# Minibinder design against a bacterial N-(5'-phosphoribosyl)anthranilate isomerase

The site on this bacterial N-(5'-phosphoribosyl)anthranilate isomerase posed a problem of mixed chemistry. Acidic and basic side chains lay among nonpolar ones on a surface of helices and loops, so a binder had to cover the nonpolar groups without stranding charges away from water. All structures and binding effects described here were computed, and none was measured.

Target sequence: MFVKVCGLKTFEQIDKAVELGYDAVGFVMHKPSKRYVNAEEAAGLIKHAQGRIKTFVVGVTFDEVKEAAHLADYVQVSEAVSLPNLAYASDRDERDVKCALFVYDASRGSGVYKGFPEWLSAYRDKLLISGGLSPENAAGSVRAVRPFGADVSSGVEKDGVKDYELMKKFINAVRGADI

Starting binder, a 70-residue helical minibinder: NELEKEIEEVKEEYKEALEEAIERGIDEKESSYAKEYGEYAFKTVKLLDEESKKKLIRNAKEYIKFLEEQ

Co-folded model of the target and the binder:
Amino acid sequence: MFVKVCGLKTFEQIDKAVELGYDAVGFVMHKPSKRYVNAEEAAGLIKHAQGRIKTFVVGVTFDEVKEAAHLADYVQVSEAVSLPNLAYASDRDERDVKCALFVYDASRGSGVYKGFPEWLSAYRDKLLISGGLSPENAAGSVRAVRPFGADVSSGVEKDGVKDYELMKKFINAVRGADI
Amino acid sequence: NELEKEIEEVKEEYKEALEEAIERGIDEKESSYAKEYGEYAFKTVKLLDEESKKKLIRNAKEYIKFLEEQ
């Protein structure tokens, strides 16, 4: 199963994600985010990661990520942009949006254990489940939804900083459930 | 160098694919995204290392194919 960790800001965090067997890392270019990196920082992080792990640039709009979009493997935005490598982030059924990946954002506040609507089955082959995932709910979420992959950010942090033991627990839980 | 020559060729192919897609009537918002993507992608080529140049070529060729399908 495809496993992504988002909101990385340092080379060490990338190296750890690679060591733990993550498939992708995400760099957040949305200024209001505590995990924000600017375009120059994102380019440096992508350069460090390339060849070893897939990279996402993440924002709300294309305008936020446009300066680094050409370097990344995926462009993750909540805007329905016509891009071949779009990872479309939404919490609604929008089947007319062409995307390489559909990222379901459950951050609307419902617990992951309640929150996966039946219409997600239409996206299963390109679905990343996201929003509120953690080592504790990952296995249940994966078994219930059977997605293409899972995405985590705050669920593997302590005090807003990526915690490598939580990152290890998360990927082990996801892959243990993907039997 | 050889990668920079290939990038110049891809840049011209990208521009042509975009112009042809515009002629076929792609949405104005989509053409704007493709223009901005190309502007940033091809502007800093000489500053890119070899792996970044290879990534740029691959990504741009995928976008060319995408534009041709519009």

The starting design could not be placed on the target with confidence. Each variant was made from the best design up to that point, called the parent, and was compared with it. Mutations always refer to the binder.

Variant 1. For E51T, we expected binding on par with the parent's. The mutation replaced an acid in binder helix 3 with a smaller, neutral side chain. Neither design settled into a reliable position on the target, so there were no contacts to compare, and the starting design remained the parent.

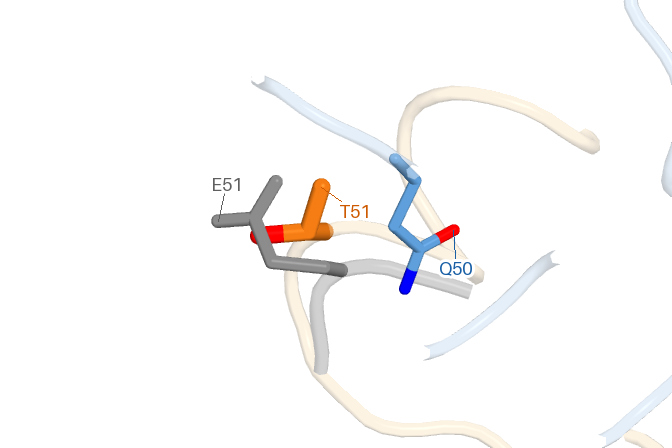
E51T near target Q50, with the old side chain in gray, the new one in orange and target residues in blue. The close-ups each come from a single predicted structure, whose polar contacts are dashed; the discussion ignores those that don't recur across predictions.

Variant 2. F66Y likely left complex formation unaffected. It added a hydroxyl to an aromatic ring farther along helix 3 while preserving the ring's bulk. The binding mode stayed unresolved, and the mutation was dropped.

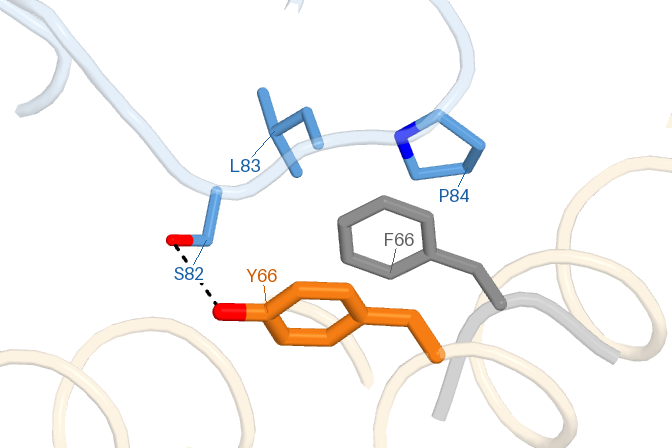
F66Y beside target S82, L83 and P84.

Variant 3. Binding was modelled for F66V, which helped greatly. The binder now took up a defined position, with its V66 resting against target S82 in a loop. Since neither phenylalanine nor tyrosine had allowed this, a plausible inference was that a ring was too bulky here and the compact valine let helix 3 approach the loop. This variant became the parent.

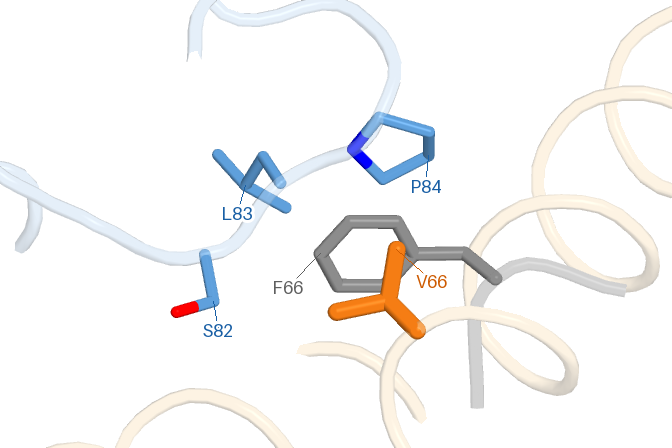
F66V with target loop residues S82, L83 and P84.

Variant 4. With D49N+V66L in the binder, predicted binding went down. Binder residue 49, in a loop, hydrogen-bonded to target Q50 as either aspartate or asparagine. The longer L66 reached beyond target S82 to L83 and P84, and binder Y63 gained a hydrogen bond to the S82 backbone. However, hydrogen bonds from binder Y40 to target E67 and from binder K55 to the target L71 backbone disappeared. Leucine may have shifted the helices, but its effect could not be separated from that of removing the charge at 49. Neither mutation was kept.

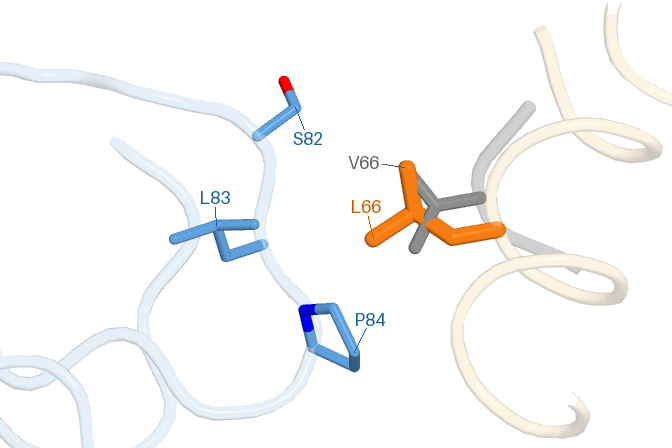
V66L, one of the paired mutations, against target S82, L83 and P84.

Variant 5. Introduced into the binder, E36F gave a computed affinity that was severely compromised. In the parent, E36 on helix 2 lay against target K66 and formed a salt bridge with it, despite being close to the like charge of target D63. With phenylalanine there, the binder no longer had a dependable placement. Losing the charge pair and forcing a ring among charged groups probably outweighed any relief of repulsion. E36 stayed.

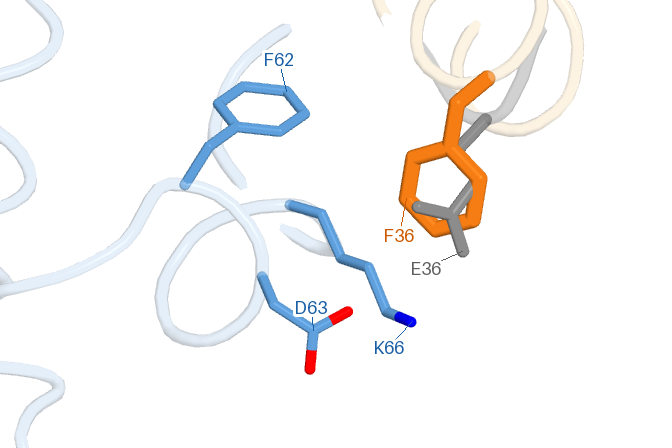
E36F near target F62, D63 and K66.

Variant 6. E62A was predicted to bind far more tightly than the parent. Binder residue 62, on helix 3, touched target P84 both before and after. Alanine favors helices and offers proline a small nonpolar surface, so it may have spared the cost of holding a carboxylate against that ring. Elsewhere, binder Y37 gained contact with target F62. The salt bridge from binder K29 to target E79, the contact of binder Y33 with E79 and the hydrogen bond from binder Y40 to target E67 were all lost, suggesting that they mattered less than nonpolar fit. The parent became F66V+E62A.

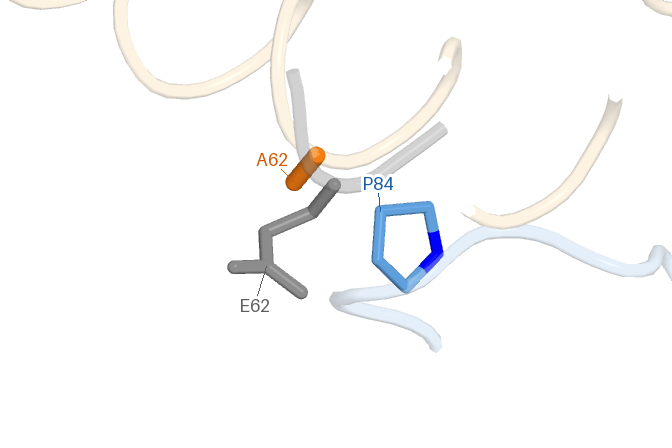
E62A next to target P84.

Variant 7. For Y33Q, we expected much weaker binding than the parent's. Y33, on binder helix 2, lay against target F62 and V81. Glutamine still reached both and added a hydrogen bond to target E79, while binder K29 regained its salt bridge to E79. Binder E30, however, lost its hydrogen bond to the target S82 backbone. A flexible amide was probably a poor substitute for a broad ring on this nonpolar patch, and the mutation was discarded.

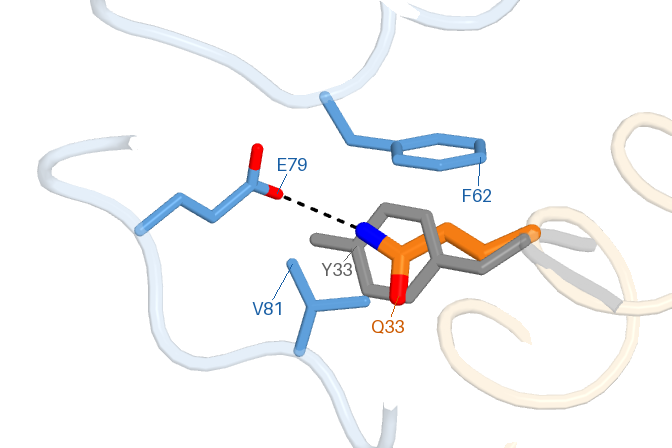
Y33Q among target F62, E79 and V81.

Variant 8. E36D+E51G likely favored complex formation. The shorter acid at binder position 36 retained the contact and salt bridge with target K66, and it remained near target D63. At position 51, glutamate had leaned on target Q50, whereas glycine only grazed it. These small differences did not explain the gain, and neither mutation was tested alone. Both were carried forward, making the parent F66V+E62A+E36D+E51G.

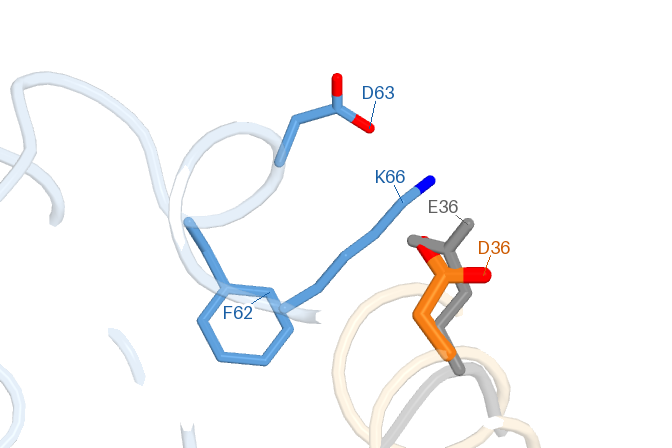
E36D, one of the paired mutations, with target F62, D63 and K66.

Variant 9. Binding was modelled for Y33H, which hurt it. Like glutamine, histidine stayed against target F62 and V81 and hydrogen-bonded to target E79. Binder E30 again lost its hydrogen bond to the target S82 backbone, this time along with its packing against that residue. A smaller, more polar ring apparently could not replace tyrosine, so Y33 was retained.

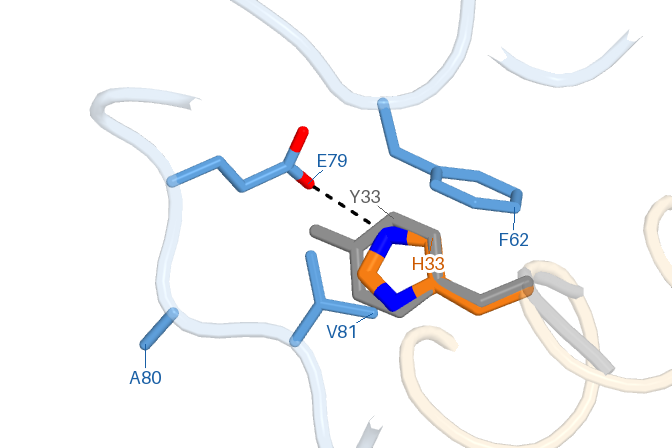
Y33H with target F62, E79, A80 and V81.

Variant 10. With Y33F in the binder, predicted binding stayed about where it was. Phenylalanine covered target F62 and V81 as tyrosine had, and it also touched target E79. Taken with the glutamine and histidine results, this suggested that position 33 needed a large hydrophobic ring and could do without the hydroxyl. With no clear gain, the parent was unchanged.

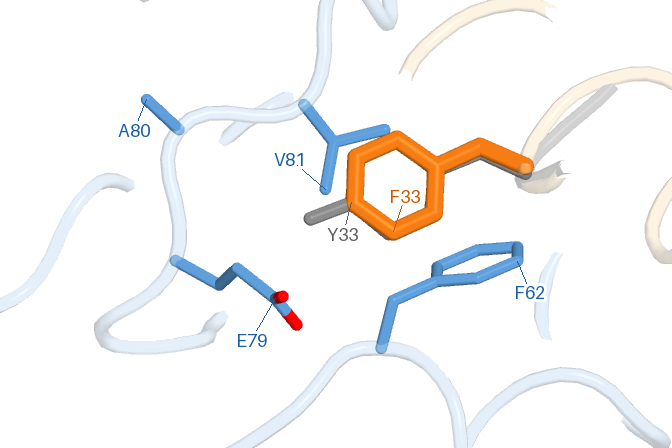
Y33F with target F62, E79, A80 and V81.

Variant 11. Introduced together, Y40A+Y63F gave a computed affinity that was reduced. On binder helix 2, shortening Y40 to alanine removed its contact with target K66 but preserved the one with target E67, and binder K43 formed a new salt bridge to E67. On helix 3, F63 lay against target L83 and P84 just as Y63 had. This variant alone could not show which mutation was responsible, and the pair was not kept.

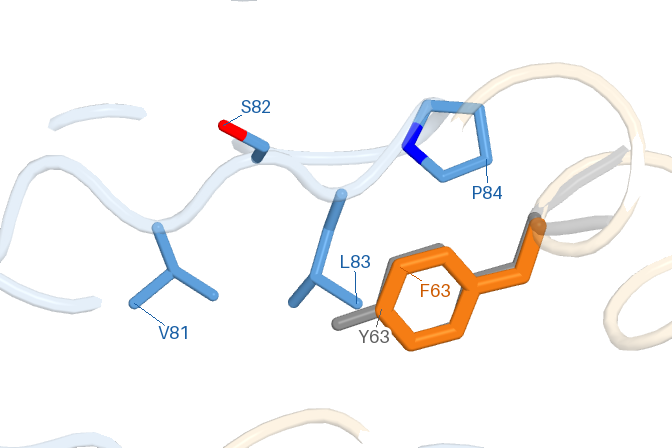
Y63F, made together with Y40A, beside target V81, S82, L83 and P84.

Variant 12. Y33Q+Y63F was predicted to bind more loosely than the parent. Binder Q33 again touched target F62 and V81 and hydrogen-bonded to target E79, which binder K29 now also contacted. Binder F63 added target S82 to its contacts with L83 and P84, but binder E30 lost its hydrogen bond to the S82 backbone. The pattern resembled the earlier polar substitutions at 33, although Y63F could also have contributed. Both mutations were dropped.

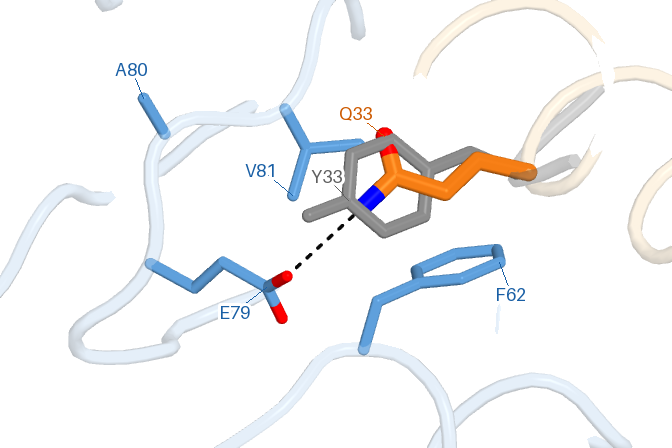
Y33Q, made together with Y63F, near target F62, E79, A80 and V81.

Variant 13. For Y63F alone, we expected far weaker binding than the parent's. The ring still lay against target L83 and P84, while binder Y33 gained a hydrogen bond to target E79 and binder E30 stopped packing against target S82. The hydroxyl had no steady hydrogen bond to the target in the parent, so the contacts did not account for so large a loss. It may have helped indirectly to position the binder along the loop. The penalty was larger than in either double mutant containing Y63F, so the effects did not simply add. Y63 stayed.

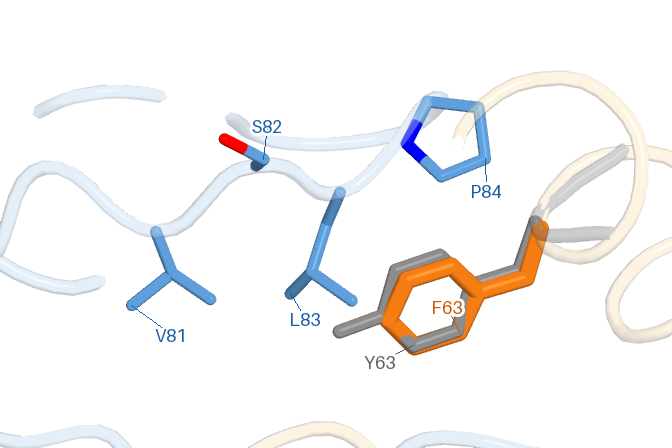
Y63F with target V81, S82, L83 and P84.

Variant 14. Y40A alone likely left complex formation unaffected. As before, alanine gave up the contact with target K66 and kept the one with target E67. The ring at binder position 40 therefore seemed dispensable, which pointed to Y63F as the probable cause of the loss in variant 11. The parent was retained.

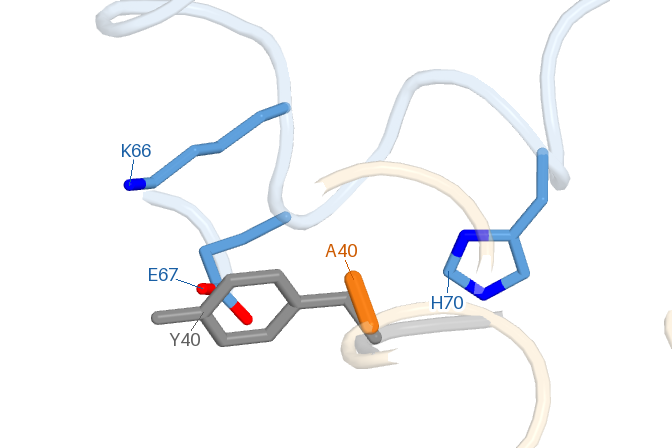
Y40A near target K66, E67 and H70.

Variant 15. Binding was modelled for E20G+Y40A, which neither helped nor hurt. Position 20, on binder helix 1, made no lasting contact with the target as glutamate or glycine, and A40 again touched only target E67. Glycine can destabilize a helix, but no cost showed in the predicted binding. Neither mutation was carried forward.

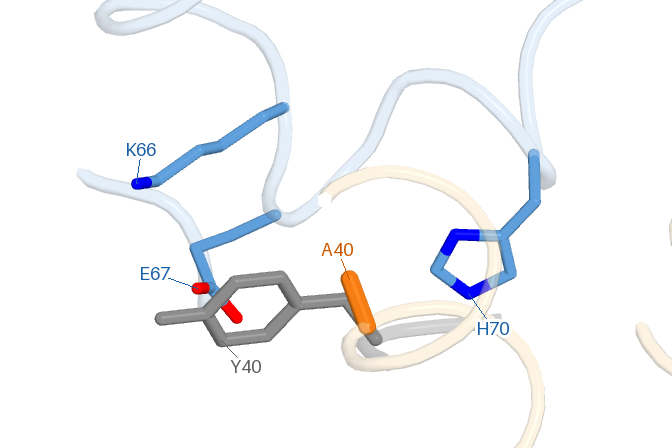
Y40A, made together with E20G, near target K66, E67 and H70.

The best design overall was variant 8, which differed from the start by E36D+E51G+E62A+F66V. It had a confidently modelled interface and was predicted to bind far better than the starting design.

Final sequence: NELEKEIEEVKEEYKEALEEAIERGIDEKESSYAKDYGEYAFKTVKLLDEGSKKKLIRNAKAYIKVLEEQ

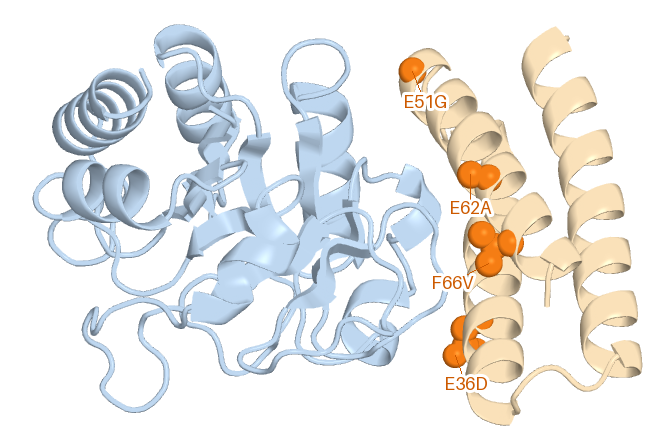
The whole final complex, with the target in pale blue, the binder in pale orange and the side chains that differ from the start as orange spheres.

The predictions favored a binder that used helices 2 and 3 to cover the target's nonpolar groups. Facing the target loop from S82 to P84, they favored small side chains, alanine at binder 62 and valine at 66, alongside tyrosine at 63. On helix 2, they favored tyrosine or phenylalanine at 33 over target F62 and V81, and an acid at 36 to pair with target K66. Binder positions 20 and 40 appeared more forgiving.

Other positions supported the modelled interface but were never mutated, so their preferences remained untested. Binder E30 hydrogen-bonded to target S82, and binder Y37 spanned target F62, A69, H70 and L83. Binder A41 and L56 lay against target H70, and binder L48 against target L71. Binder K55 formed a salt bridge with target D73, while binder N59 hydrogen-bonded to the backbone of target H70 and A72.

The predictions argued against an aromatic ring at binder 66, glutamate at 62, phenylalanine at 36 or 63, and glutamine or histidine at 33. New polar contacts with target E79 repeatedly came with weaker predicted binding and a loosened hold of binder E30 on target S82. Preserving the fit along the S82 loop and over target F62 was favored over adding hydrogen bonds elsewhere.